The target is a DNA-binding phage zinc finger domain-containing protein from Streptomyces, and the sequence used may be just one domain of it.

Target sequence: MSKPRSAPMPAALRAGRPAPHPARTVRCPHCTAAIGVACTTISGRHRKLHPCPARETLWVLTTACCTTCQVEPGIACHDNGRRREDVHPARYTEAQEMAA

The site combined short helices with loops, running from an arginine- and proline-rich stretch near the N-terminus to the C-terminal tail. An 87-residue minibinder faced it mainly with its first and third helices.

Starting binder: NRRIRFLQWQIRINMQIFEELMQAMMRNAHHHHHHHHHHHHHHHHHEEDEDEEELYELFRRSQRNLRRLFRRLRELQAAEAAAKKAQ

A model of the two together, with the target as the first chain:
Amino acid sequence: MSKPRSAPMPAALRAGRPAPHPARTVRCPHCTAAIGVACTTISGRHRKLHPCPARETLWVLTTACCTTCQVEPGIACHDNGRRREDVHPARYTEAQEMAA
Amino acid sequence: NRRIRFLQWQIRINMQIFEELMQAMMRNAHHHHHHHHHHHHHHHHHEEDEDEEELYELFRRSQRNLRRLFRRLRELQAAEAAAKKAQ
Repeated sequence: MSKPRSAPMPAALRAGRPAPHPARTVRCPHCTAAIGVACTTISGRHRKLHPCPARETLWVLTTACCTTCQVEPGIACHDNGRRREDVHPARYTEAQEMAA
Repeated sequence: NRRIRFLQWQIRINMQIFEELMQAMMRNAHHHHHHHHHHHHHHHHHEEDEDEEELYELFRRSQRNLRRLFRRLRELQAAEAAAKKAQ
């Protein structure tokens, strides 16, 4: 049996495990997970595969502009001058493309 | 120029993220000094290995993002210079 010439693939890529969510590049404002660390449930007992909604929003807000409401990165989305708590779908899409 | 300032701001943020990811990887390496380890460890160790691989993947993506941002900045600066010469 021949030996492989290279290191085996990382488990996150091999086992069908989804790649880590790019929102991990910001500190979570909800569960306080550090940069690079997965969010946890409220109890702190279980790591979440999907980040807290507030973390996602912060990530999108800081990395993408919004083509819907024409705001720059760092500025919250708005509807007719009213600040939104979340981001427009197009802004989320833009952030995902930048992370790819 | 507004677009150039945005890219410079994005580069600063992504450099900060890159540095934080590097520090997180170094803390992980230090933590492993305290651990007796076989490659066939149970569920507990499998979770830690996946966290390390996920951290490395985020680091690789931050490098790629930085390269892309610097390239885009150079392109905008060149386009701005060309537009000024054409006038």

All structures and binding outcomes here were predicted computationally, and none was measured in an experiment. Each variant carried mutations in the binder and was compared with the incumbent, the best design up to that point.

Leu55His changed a third-helix leucine that lay against target Gly36. Predicted binding was reduced, and the model could not place the binder reliably. A glycine exposes the backbone to close packing, which may suit leucine better than a rigid, polar ring.

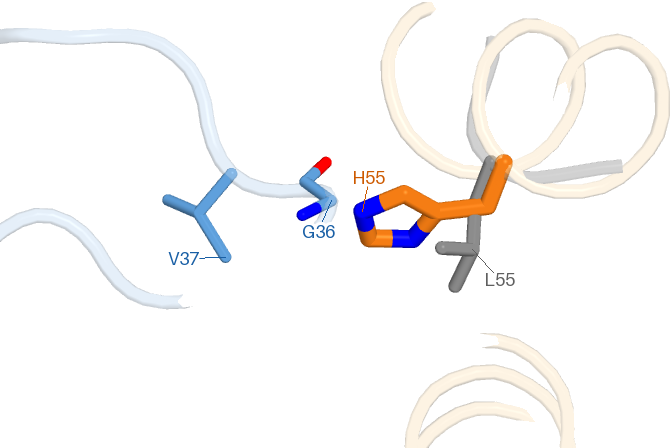
Leu55His near target Gly36 and Val37, with the old side chain gray, the new one orange and target residues blue. In every panel, a dashed line is a polar contact in that particular model; the text counts only contacts that most of the models share.

Glu54Arg reversed the charge of a third-helix residue that formed salt bridges with target Arg17 and Arg24 and touched target Pro20. The modelled interaction got weaker, with no dependable docking arrangement. Repulsion between the new arginine and the target's pair was the likely cause.

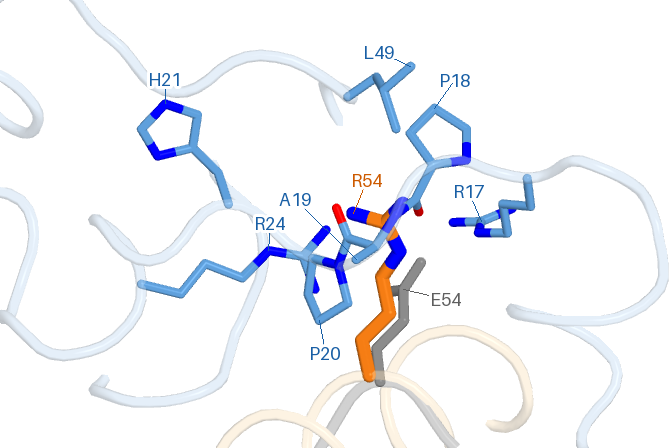
Glu54Arg beside target Arg17, Pro20 and Arg24.

Glu50Gln neutralized a loop residue that rested on target Arg17 and paired with its charge. Predicted binding was essentially unchanged. Gln50 made no lasting contact, suggesting that this salt bridge contributed little.

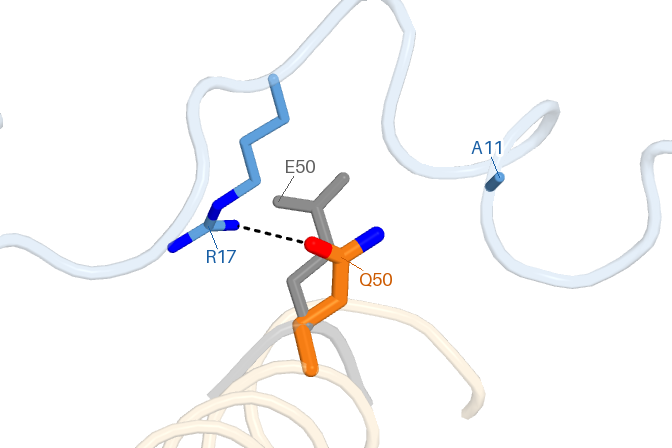
Glu50Gln with target Ala11 and Arg17.

Glu54Asp shortened the acid that bridged target Arg17 and Arg24 by one methylene. The result was a predicted gain, and this variant became the incumbent. Asp54 kept both salt bridges and packed against target Arg24 as well as Pro20, although binder Leu58 lost touch with target Gly36. The shorter side chain may have held the same charge in a snugger fit.

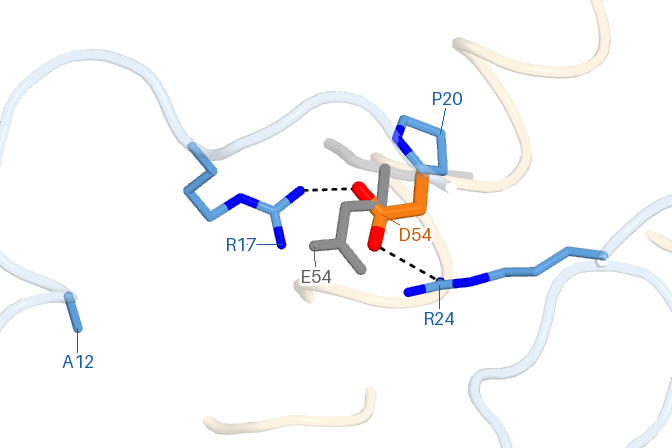
Glu54Asp among target Arg17, Pro20 and Arg24.

Glu50Phe put an aromatic ring where the incumbent met target Arg17 through packing, a salt bridge and a backbone hydrogen bond. It was predicted to weaken binding. Phe50 retained the packing and hydrogen bond, and binder Glu53 also settled against that arginine. The lost charge was a poor explanation, since glutamine had been tolerated, so the cause remained unclear.

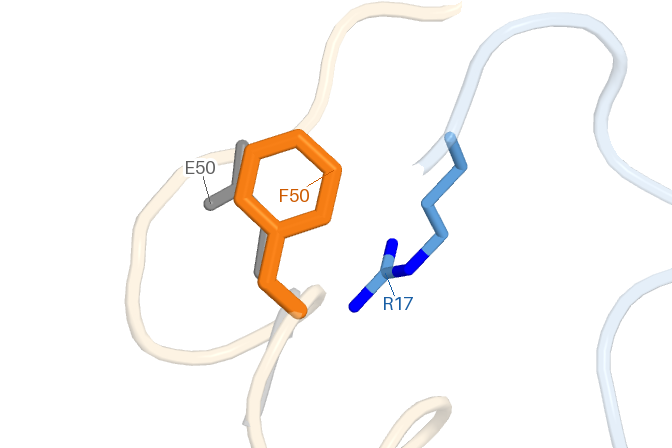
Glu50Phe next to target Arg17.

Arg64Trp + Arg68Phe replaced two third-helix arginines facing the target's tail. Arg64 grazed target Ala100, while Arg68 hydrogen-bonded to the backbone of target Met98. The pair gave a predicted loss. Neither ring found a steady partner, and the binder shifted, bringing its Trp9 against target Thr63. Exposed backbone carbonyls probably suited flexible hydrogen-bond donors better, though the two effects could not be separated.

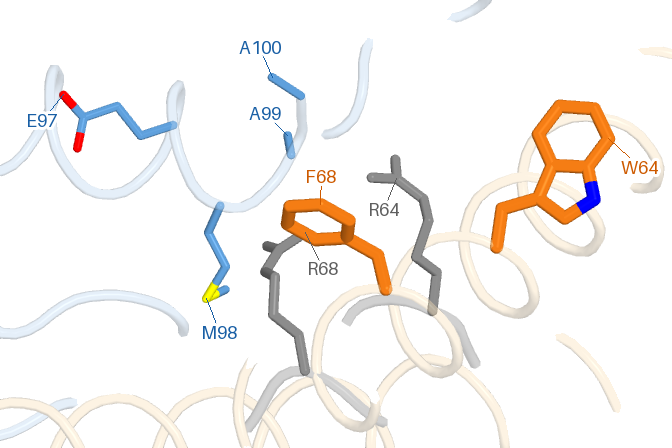
Arg64Trp + Arg68Phe near target Met98, Ala99 and Ala100.

Glu57Ala + Arg61Met removed two charges from the third helix, where Glu57 lay on target Pro20 and Arg61 only brushed target Ala19 and Ala99. The modelled interaction stayed about as strong. Ala57 still reached target Pro20, and Met61 packed against target Pro22 and Ala99. Nonpolar contact apparently sufficed in this arrangement.

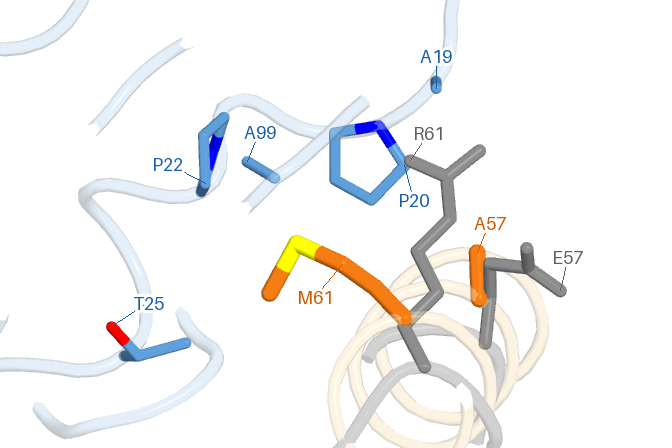
Glu57Ala + Arg61Met with target Pro20, Pro22 and Ala99.

Glu20Trp + Glu53Gln altered a first-helix contact with target Ile35 and a third-helix salt bridge to target Arg17. Predicted binding was sharply reduced, and no reliable complex emerged. Tryptophan may have crowded the interface, the salt bridge may have been needed, or both.

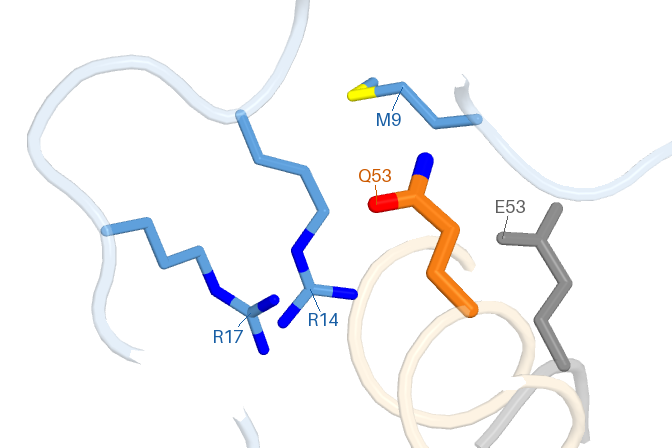
Glu53Gln near target Met9, Arg14 and Arg17.

In Asn14Arg + Glu50Tyr, the first-helix asparagine had no regular partner, whereas the loop glutamate engaged target Arg17. There was no clear predicted gain or loss. Arg14 of the binder packed on target Thr63. Tyr50 lay against target Arg17 without the backbone hydrogen bond, and binder Glu53 lost its salt bridge. The new packing may have offset those losses.

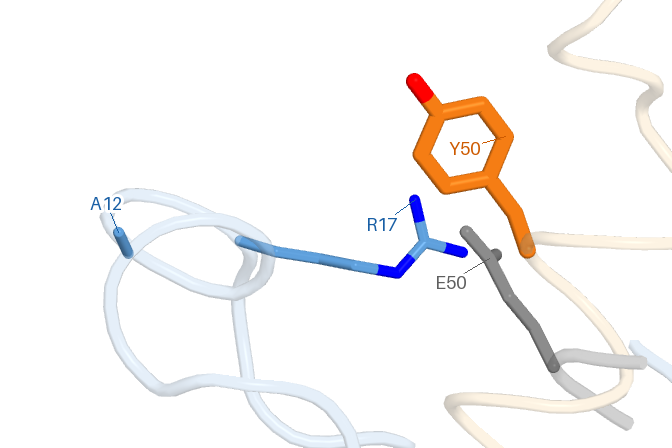
Glu50Tyr beside target Ala12 and Arg17.

Glu47Arg reversed a charge on the second helix, at a residue touching the target's own Arg47. Predicted binding held roughly steady. The new arginine kept the contact despite the nearby like charge, perhaps because this spot was peripheral and open to solvent.

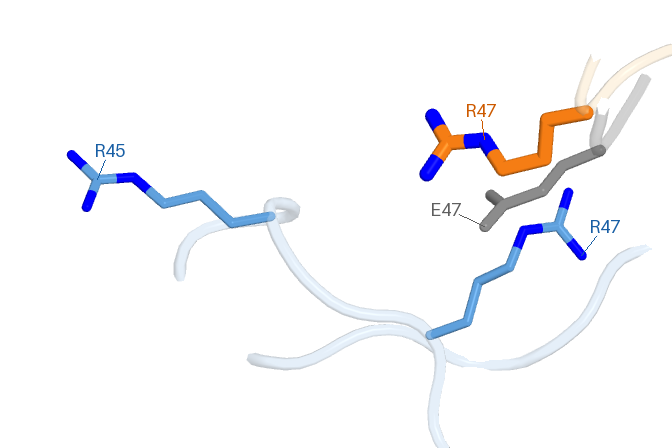
Binder Glu47Arg facing target Arg45 and Arg47.

Asp54Met exchanged the acid between target Arg17 and Arg24 for an uncharged chain. It was predicted to weaken binding. Met54 still packed on target Pro20 and Arg24, but both salt bridges disappeared. Alongside the arginine and aspartate variants, this indicated that position 54 needed negative charge as well as fit.

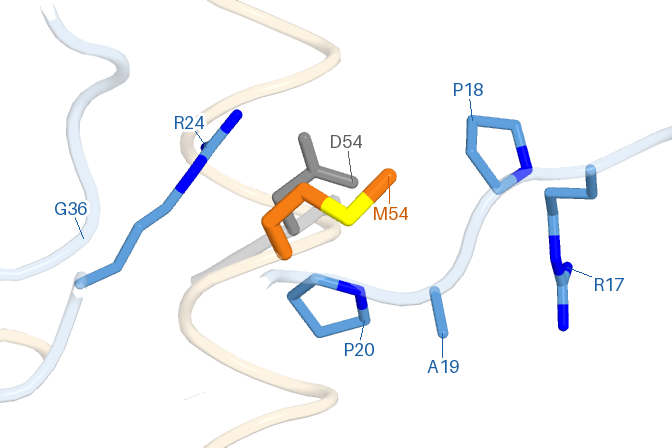
Asp54Met among target Arg17, Pro20 and Arg24.

Leu21Met changed a first-helix residue that only skimmed target Thr25 and Ile35. The modelled interaction was neither clearly stronger nor weaker. Met21 packed on target Thr25, and binder Arg2, Gln10 and Ile13 gained contacts with target Gln70, Cys65 and Thr62, respectively. Either hydrophobic chain seemed adequate, and extra contacts did not guarantee a predicted gain.

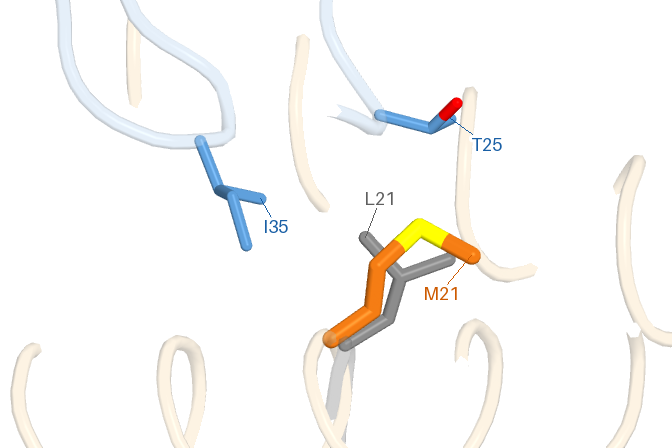
Leu21Met near target Thr25 and Ile35.

Ile13Leu + Leu55Tyr combined a first-helix change, where isoleucine packed on target Thr63 and Pro73, with one at the leucine lightly touching target Ile35 and Gly36. A large predicted loss followed, and the binder's placement became uncertain. The earlier histidine result suggested that position 55 accommodated rings poorly, but Leu13 could also have contributed.

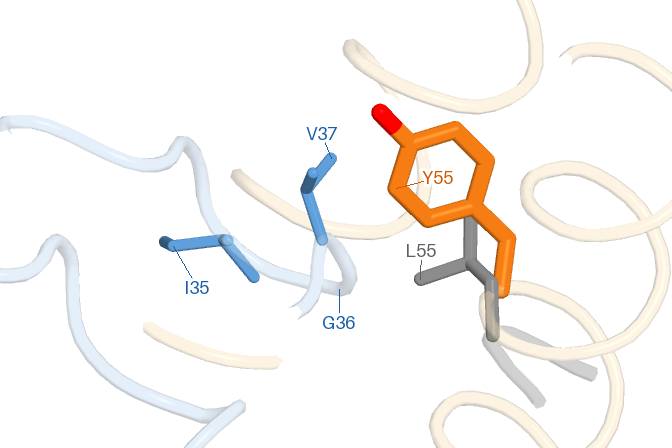
Leu55Tyr by target Ile35, Gly36 and Val37.

Gln10Arg lengthened a first-helix side chain resting on target Met98. Predicted binding was much the same. Arg10 kept that contact and added packing and a salt bridge with target Glu94. An exposed ion pair may barely repay the cost of displacing water and immobilizing a long side chain.

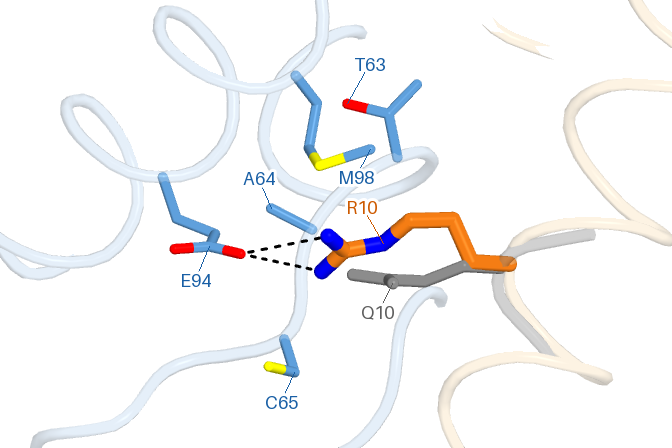
Gln10Arg with target Glu94 and Met98.

Leu21Gln + Glu57Asp made the leucine near target Thr25 and Ile35 polar and shortened the glutamate lying on target Pro20. The modelled interaction became much weaker, leaving no trustworthy pose. Methionine at 21 and alanine at 57 had been tolerated, so bringing polar groups close to nonpolar surfaces was a plausible cause. Neither mutation could be singled out.

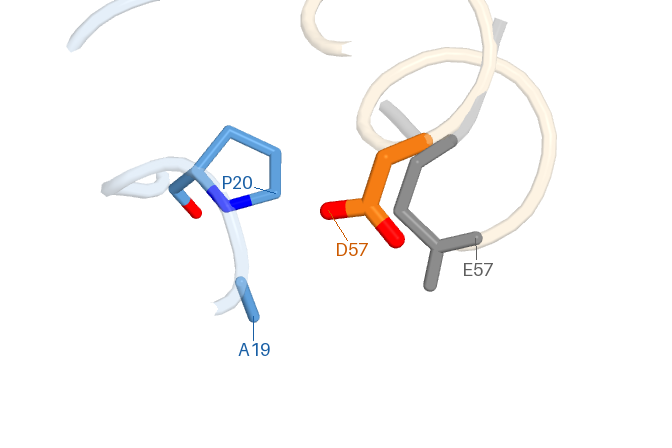
Glu57Asp beside target Ala19 and Pro20.

Ile13Met + Glu50Phe replaced the isoleucine against target Thr63 and Pro73 and the glutamate against target Arg17. Predicted binding was greatly improved, making this variant the incumbent. Met13 packed on target Pro73, while Phe50 kept the packing and backbone hydrogen bond with target Arg17. The binder shifted: its Phe6 reached target Val71, its Gln10 met target Pro73, and its Asn14 hydrogen-bonded to the backbone of target Thr63. Binder Glu47 and Asp51 both let go of target Arg47.

Glu50Phe alone had given a predicted loss in the same background, so Met13 made the difference, although it may have needed Phe50 to do so. Its flexible, unbranched chain perhaps let the first helix settle more favorably.

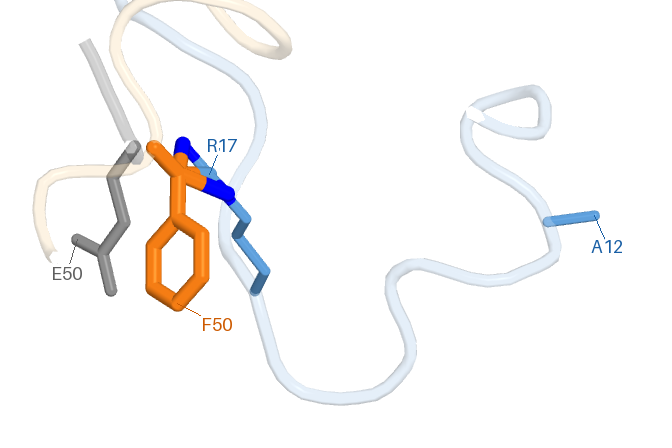
Glu50Phe with target Ala12 and Arg17.

Arg61Met removed an arginine that now hydrogen-bonded to the backbone of target Ala99. This mutation was predicted to weaken binding. Met61 packed on target Pro22, but the hydrogen bond vanished, as did one between binder Arg64 and the backbone of target Ala100. When the same mutation was tolerated alongside Glu57Ala, Arg61 had made only glancing contacts. It had probably become more valuable in the shifted pose.

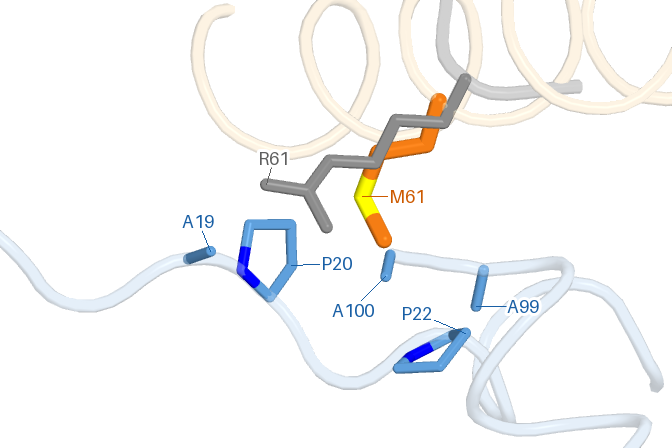
Arg61Met near target Pro22, Ala99 and Ala100.

The best design overall carried Ile13Met + Glu50Phe + Glu54Asp. Its interface was modelled with confidence, and its predicted binding was far stronger than that of the starting design.

Final binder: NRRIRFLQWQIRMNMQIFEELMQAMMRNAHHHHHHHHHHHHHHHHHEEDFDEEDLYELFRRSQRNLRRLFRRLRELQAAEAAAKKAQ

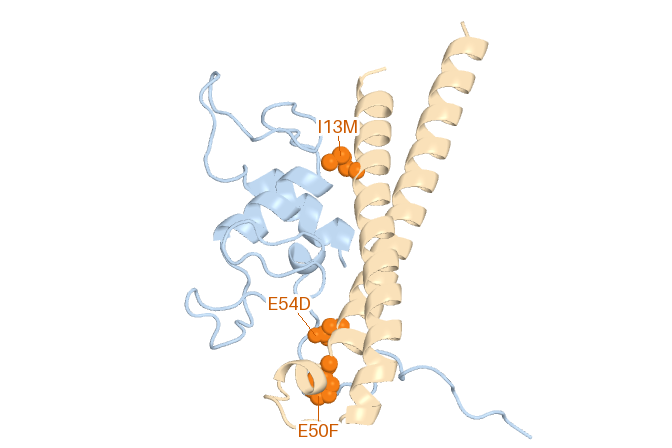
The final complex, with the target pale blue, the binder pale orange and side chains that differ from the start shown as orange spheres.

The predictions most clearly favored an acid at binder position 54, preferably aspartate, which in the final model paired with target Arg14, Arg17 and Arg24. Binder Glu53 added another salt bridge to target Arg17, while Glu57 and Leu58 covered target Pro20. Neighboring position 50 did not need a charge, but phenylalanine there was favored only together with Met13.

Along the binder's first helix, the predictions favored methionine at 13 against target Pro73, supported by packing from Phe6 and Gln10 and hydrogen bonds from Asn14 to target Thr63. Binder Ile17 and a hydrophobic residue at 21 covered target Thr25. The target's tail was best met by hydrogen-bond donors, with binder Arg61, Arg64 and Arg68 reaching the backbone of target Ala99 and Ala100.

The predictions argued against a positive or uncharged side chain at binder position 54, rings at 55, and methionine at 61 once the arginine there engaged the tail. They also disfavored three pairs whose members were never separated: aromatics at 64 and 68, Glu20Trp + Glu53Gln, and Leu21Gln + Glu57Asp. Adding positive charge at binder position 10 or 47 brought no predicted benefit.